# How a minibinder's strands and second helix meet a DUF5678 domain

The target is a DUF5678 domain-containing protein from Bacteria.

Target sequence: MSTIAFEKELAFFIENQQELVKKHLGKILVIKGKRVIGVYPTALEAYVETQKKYPLGSFMLQPCLPGPEAYTTTVTSTKIA

Starting minibinder: MSLKNKKLLKKTKKLLEKYMVPSEEKDEGKIIIYEAKDKKKLKHPVKRVEMEIKDNGVALTIYIKDKNPVFYNGTYELMYEFFKELLQ

Folding the sequences together gives this model.
Amino acid sequence: MSTIAFEKELAFFIENQQELVKKHLGKILVIKGKRVIGVYPTALEAYVETQKKYPLGSFMLQPCLPGPEAYTTTVTSTKIA
Amino acid sequence: MSLKNKKLLKKTKKLLEKYMVPSEEKDEGKIIIYEAKDKKKLKHPVKRVEMEIKDNGVALTIYIKDKNPVFYNGTYELMYEFFKELLQ
């Protein structure tokens, strides 16, 4: 369930990108549902620390960068599987 | 896709293939599924990676043993650095 599984978290980031970049530029955000649940300097640290706090949870790692280069969007294709 | 990103993708594929097998390709190679080889010496027991390749970035779903999946949506450079550390 690749792209469909994180559409909610991606939408949250996009909707709040400017505010998040003001606070956390250059960090890795950990996003679950409609919340930032962690902020870390690297993706590995984000994964390791979040796994300690939420051992059974799924979450998204998102570089906190400005502009559309910070993320990729799946415009149409794979969510219809 | 830029030349830099093509190189990073190639390096990432080589790194993944040390520990995993590309078990499926979809959408003309834009979606690649990797599954862990037999039990390997990984500190973080990654079982499966679903990689969606896009012009400006990459989306990943990473399945860890006994855990819910982890998602990554970002640059090729940060993807490569992540796997370089995760797959040890």

Everything reported here, structures and effects on binding alike, was computed by modelling the complex and judging its interface; none of it was measured.

## Strand 5 at positions 73, 70 and 71

The starting design served as the first current lead, and the first substitution was N to S at position 73, in the binder's strand 5. N73 was richly bonded: its backbone paired with the backbone of target L61 and also hydrogen-bonded to target Q62, while its side chain bonded to both the backbone and the side chain of target T72 and lay against target Y71. Predicted affinity after N to S at position 73 stood far below that of the current lead, which stayed as it was. The model no longer settled on a dependable placement for the binder, so no new contacts could be read. Serine is polar but shorter than asparagine, and probably could not replace all of those side-chain contacts.

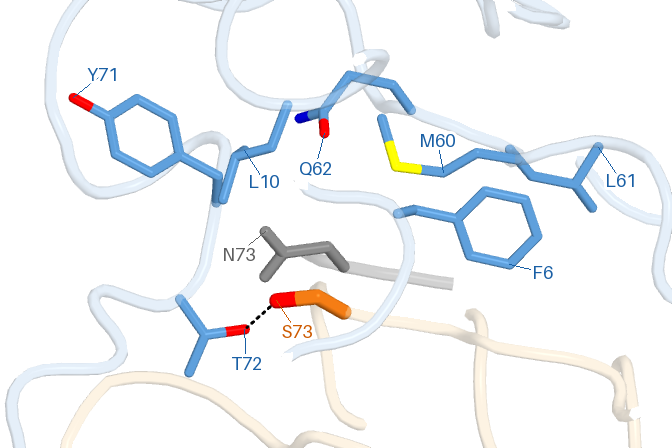
N to S at position 73, with the old side chain in gray, the new one in orange and target residues including L61, Q62, Y71 and T72 in blue. Only one of the repeated predictions is pictured each time, with dashes for its possible hydrogen bonds; the text goes by what most predictions agree on, which may be fewer bonds.

Next, V to Y at position 70 was examined, still on the starting design. V70, also in strand 5, sat against target Y47, F59 and L61, a largely apolar patch. Binding to the target was predicted to be greatly diminished by the substitution, and it was dropped. The binder's position on the target became uncertain in the model. Tyrosine is much larger than valine, and one plausible reading is that this patch had no space for it.

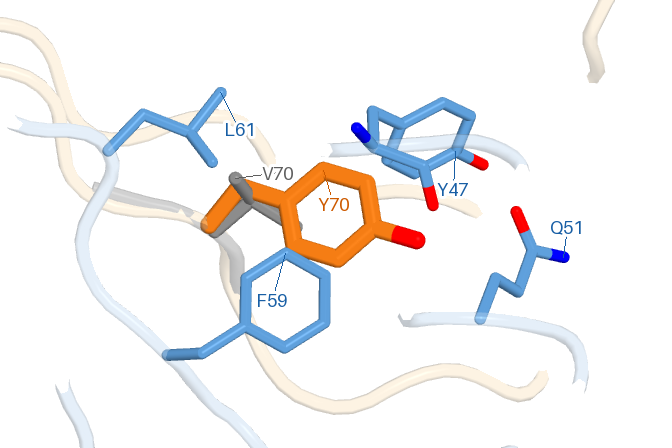
V to Y at position 70, laid onto the earlier design's pose, with target residues Y47, Q51, F59 and L61.

The third variant carried F to R at position 71. F71 packed against target A5, F6 and M60, and its backbone paired with the backbones of target F59 and L61. The change was thought to leave this binder far less able to bind the target, so the current lead did not change. Again the model gave no trustworthy arrangement of the two proteins. Arginine puts a positive charge where an aromatic ring had met apolar neighbors, a likely mismatch.

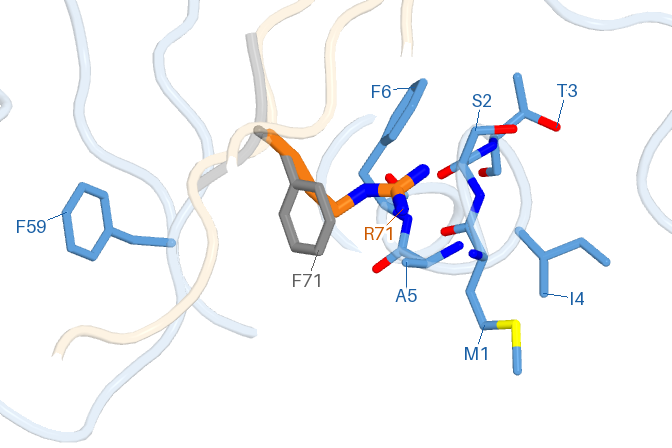
F to R at position 71, laid onto the earlier design's pose, with target residues including A5, F6 and F59.

## Helix 2 at position 85

Attention then moved to the binder's helix 2, with E to R at position 85. E85 had one recorded contact, packing against target L44. Predicted binding, given E to R at position 85, dropped far below that of the current lead, and the substitution was not kept. The pose could not be pinned down. The change replaced an acid with a base, and loss of the acid may matter, but a contact with a leucine does not show why.

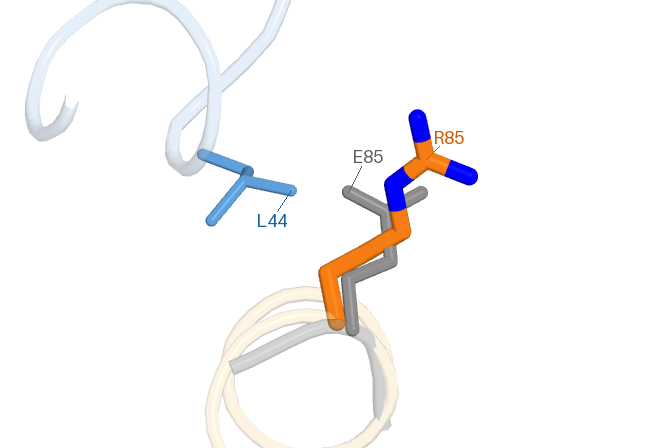
E to R at position 85, laid onto the earlier design's pose, with target residue L44.

The same position was then given M in place of E, so an uncharged, flexible, apolar side chain faced target L44. Predicted affinity after E to M at position 85 stood far below that of the current lead, which was retained. No reliable pose emerged. On paper methionine should suit a leucine, so apolar character alone was evidently not enough in the model, and the contacts do not say what was missing.

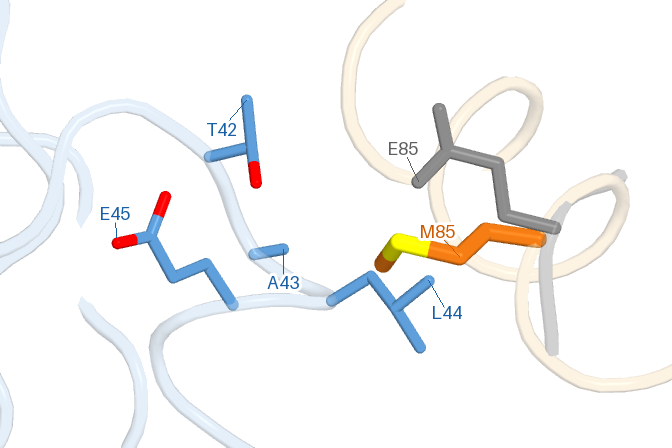
E to M at position 85, laid onto the earlier design's pose, with target residues T42, A43, L44 and E45.

Here E to W at position 85 was examined, setting a large aromatic side chain where the glutamate had packed on target L44. Binding to the target was predicted to be strongly diminished by it, and the lead stood. The modelled complex was once more too uncertain to interpret. Added bulk did not make up for the lost acid, though the reason remains open.

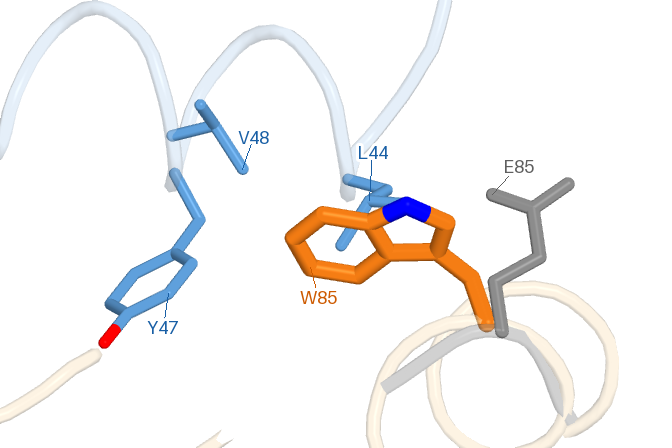
E to W at position 85, laid onto the earlier design's pose, with target residues L44, Y47 and V48.

E to A at position 85 cut the side chain back to a single methyl group, removing most of what had rested on target L44. This variant was thought to leave the binder far less able to bind the target, and E85 was kept. The model had no firm pose to offer. Since small, large, apolar and basic replacements all fared badly, the shared loss of the acid is the simplest suspect, although no contact confirms it.

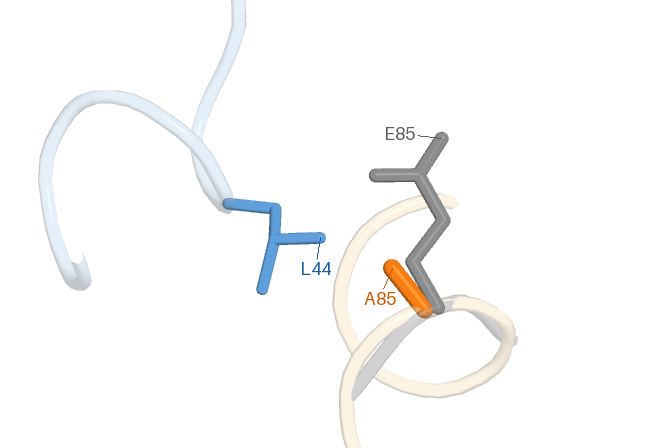
E to A at position 85, laid onto the earlier design's pose, with target residue L44.

## Strand 5 at position 68

Back in strand 5, the next variant carried N to G at position 68. The side chain of N68 hydrogen-bonded to the backbone of target L56 and lay against target G57 and S58. Predicted binding, given N to G at position 68, rose far above that of the current lead, so the variant became the new lead. G68 itself kept only a faint contact with target L56. Elsewhere, binder I64 and K67 now reached L56 and H44 reached target L44, while V70 and F71 lost contacts with target F59 and F82 lost target Y47. Glycine's small size may have allowed this resettling, but the exchange of contacts does not fully explain so large a gain.

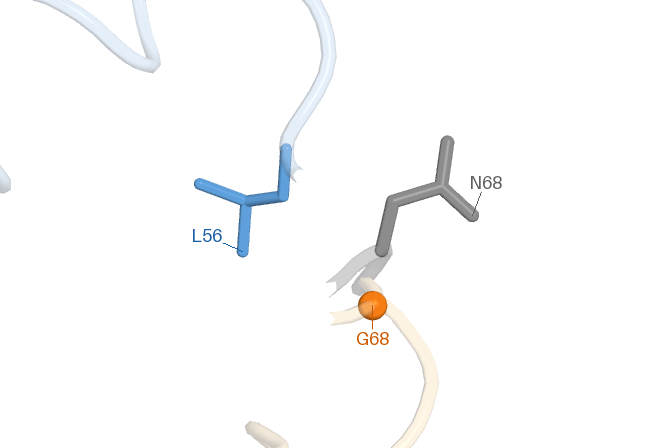
N to G at position 68, with the old binder laid onto the new pose and target residue L56.

## Helix 2 at position 82 and the loop at position 54

With G68 in place, F to L at position 82 was tested in helix 2. F82 packed against target A43, L44 and L61. Predicted affinity after F to L at position 82 stood far below that of the current lead, and F82 was kept. The binder lost its well-defined seat in the model. Leucine is apolar too, but it is smaller and lacks the aromatic ring, so it probably filled this site less well.

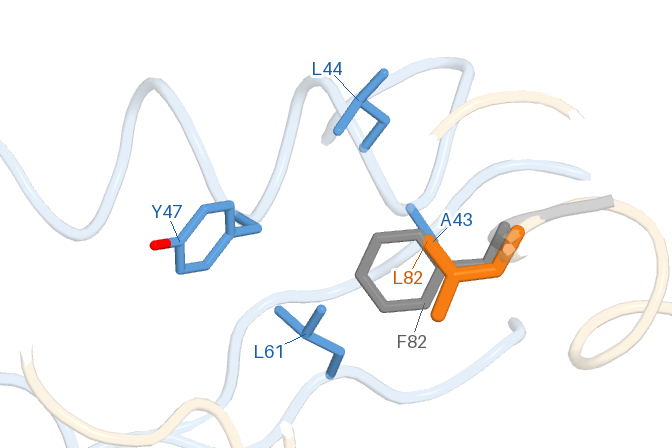
F to L at position 82, with target residues A43, L44, Y47 and L61.

In the loop leading out of strand 3, K to D at position 54 was examined. K54 lay against target T72. Binding to the target was predicted to be enhanced by it, plainly though not dramatically, and D54 joined G68 in the current lead. D54 still packed on T72 and now hydrogen-bonded to it. Binder N73 gave up its own bond to the T72 side chain but gained a contact with target Y71. A short acid is a good hydrogen-bonding partner for threonine, which probably helped.

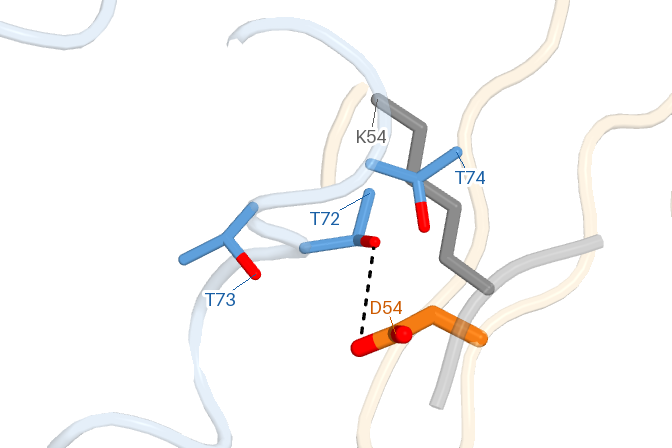
K to D at position 54, with target residues T72, T73 and T74.

F to L at position 82 was then repeated, this time with both G68 and D54 present. F82 still packed against target A43, L44 and L61. The variant was thought to leave this binder far less able to bind the target, and F82 stayed. This time contacts could be read: L82 touched A43 and L44 but no longer L61. That fits the idea that the smaller side chain covered too little of the apolar site.

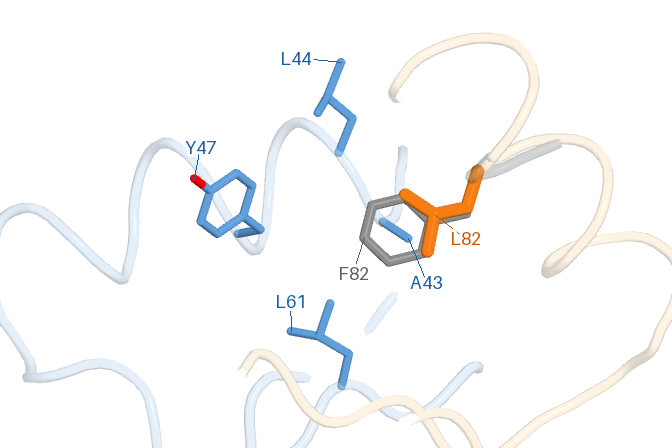
F to L at position 82 in the later lead, with target residues A43, L44, Y47 and L61.

## Strand 5 again at positions 70 and 71

Position 70 was revisited with V to E. In the current lead, V70 packed against target Y47, L56 and L61. Predicted binding, given V to E at position 70, dropped far below that of the current lead, and valine was retained. The model could not place the binder with any assurance. Glutamate would bring a negative charge to a mostly apolar patch, which is probably unfavorable.

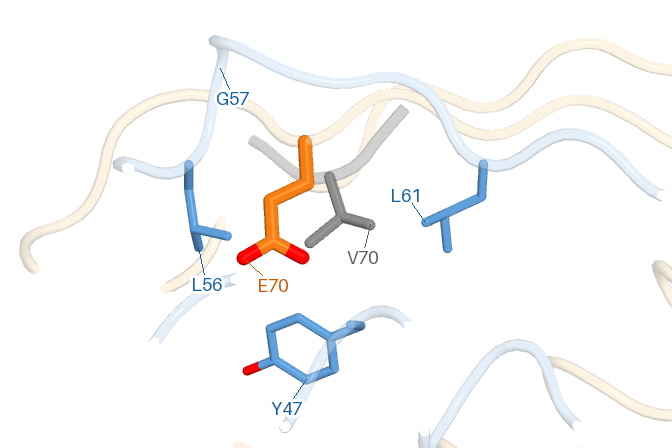
V to E at position 70, laid onto the earlier design's pose, with target residues Y47, L56, G57 and L61.

At position 71, F was changed to Y. F71 packed against target F6, G57 and M60, and its backbone paired with that of target L61. Predicted affinity after F to Y at position 71 stood level with that of the current lead, so F71 was kept. Y71 held all of these contacts and added target A5. Tyrosine keeps the aromatic ring, which likely explains why so little changed.

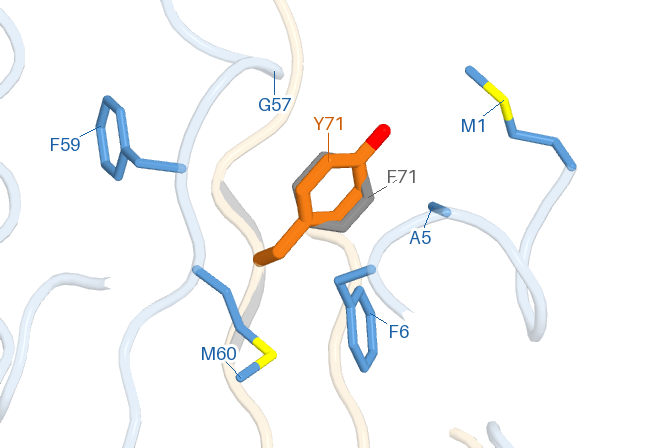
F to Y at position 71, with target residues including A5, F6, G57 and M60.

## Strand 3 at positions 53 and 52

In strand 3, I to L at position 53 was examined. I53 had no steady contact with the target. Binding was predicted to be essentially unaffected by it, and the substitution was not carried forward. L53 made only a marginal contact with target T74, which binder D54 also came to touch. Swapping two apolar side chains of similar size, at a place with little contact, would be expected to matter little.

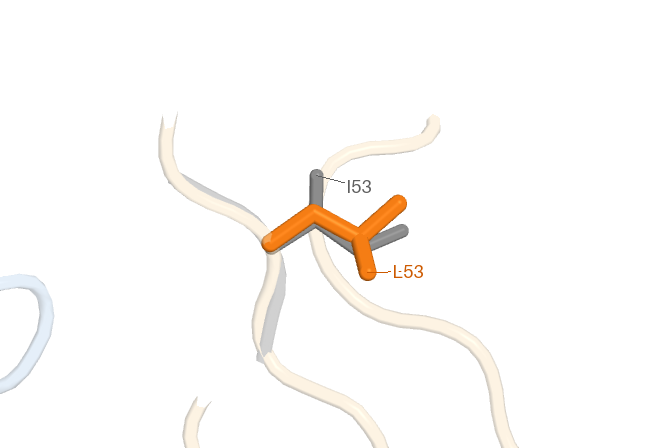
I to L at position 53, where no target residue is close enough to be drawn.

One residue earlier, E was changed to F at position 52. E52 packed against target T74. The variant was thought to leave this binder about as able to bind the target as before, and E52 remained in the lead. F52 packed on target V75 instead. One modest contact had replaced another, which may be why the prediction barely moved.

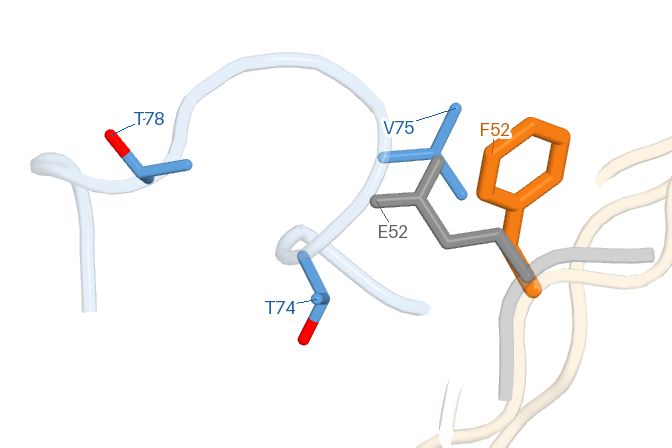
E to F at position 52, with target residues T74, V75 and T78.

## Strand 5 at positions 67 and 69

K to Y at position 67 came next. K67 packed against target L56. Predicted binding, given K to Y at position 67, dropped far below that of the current lead, and lysine was kept. Y67 still lay on L56, but binder D54 lost its bond and packing with target T72, and binder I64 lost L56. Those losses probably contributed, though the contacts do not show why a change at 67 should disturb position 54.

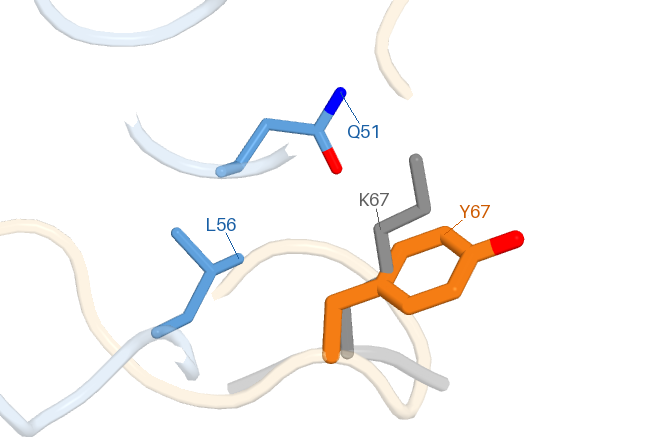
K to Y at position 67, with target residues Q51 and L56.

Two residues along, P was changed to Y at position 69. P69 packed against target L56 and G57, and its backbone paired with that of G57. Predicted affinity after P to Y at position 69 stood plainly above that of the current lead, and Y69 was adopted. The backbone pairing survived. Y69 let go of L56 but packed on target F6 and K79 as well as G57. Nearby, binder T61 bonded to K79, and the side chain of binder Y63 bonded to the backbone of target I80. Tyrosine's larger aromatic surface probably helped it reach these neighbors.

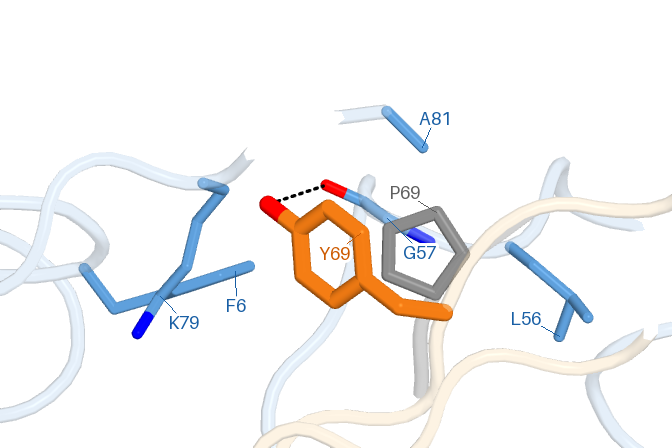
P to Y at position 69, with target residues F6, L56, G57, K79 and A81.

This last variant, carrying G68, D54 and Y69, was the best design overall. It was predicted to bind far better than the starting design, with a confidently modelled interface.

Final design: MSLKNKKLLKKTKKLLEKYMVPSEEKDEGKIIIYEAKDKKKLKHPVKRVEMEIDDNGVALTIYIKDKGYVFYNGTYELMYEFFKELLQ

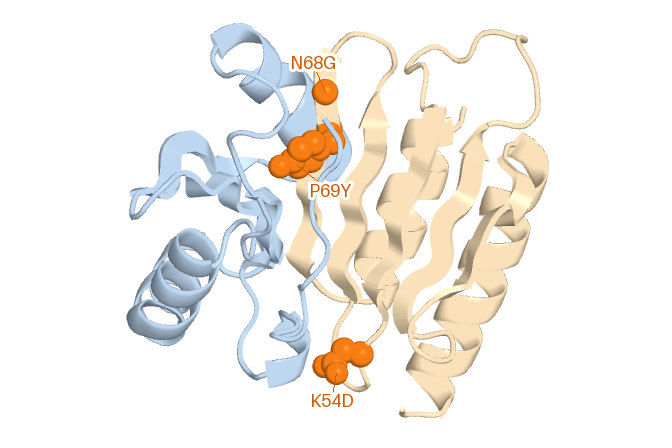
The whole final complex, with the target in pale blue, the binder in pale orange and the side chains that differ from the start shown as orange spheres.

## What this target wants from a binder

The predictions favor a binder whose strand 5 pairs with the target around G57 and L61 while helix 2 covers A43 and L44. At position 70, they favor a compact apolar side chain against Y47, L56 and L61; a bulky aromatic and an acid both fared badly. Position 71 calls for an aromatic ring, with phenylalanine and tyrosine about equal and arginine a poor choice. Asparagine is preferred to serine at position 73, where its side chain still holds the backbone of T72 in the final model.

In helix 2, position 82 favors phenylalanine; leucine fell short in two successive leads. Position 85 favors glutamate over every replacement tried, for reasons its contact with L44 does not reveal.

Glycine at 68, aspartate at 54 facing T72, and tyrosine at 69 near F6 and K79 each improved the prediction when added singly to the lead of the moment, though none was tested without the changes before it. Lysine is the safer choice at 67, since tyrosine there coincided with lost contacts elsewhere. Positions 52 and 53 tolerated the single change tried at each. Above all, the predictions advise against placing charge in the apolar patches at 70 and 71, and against assuming that a larger or greasier side chain will always help.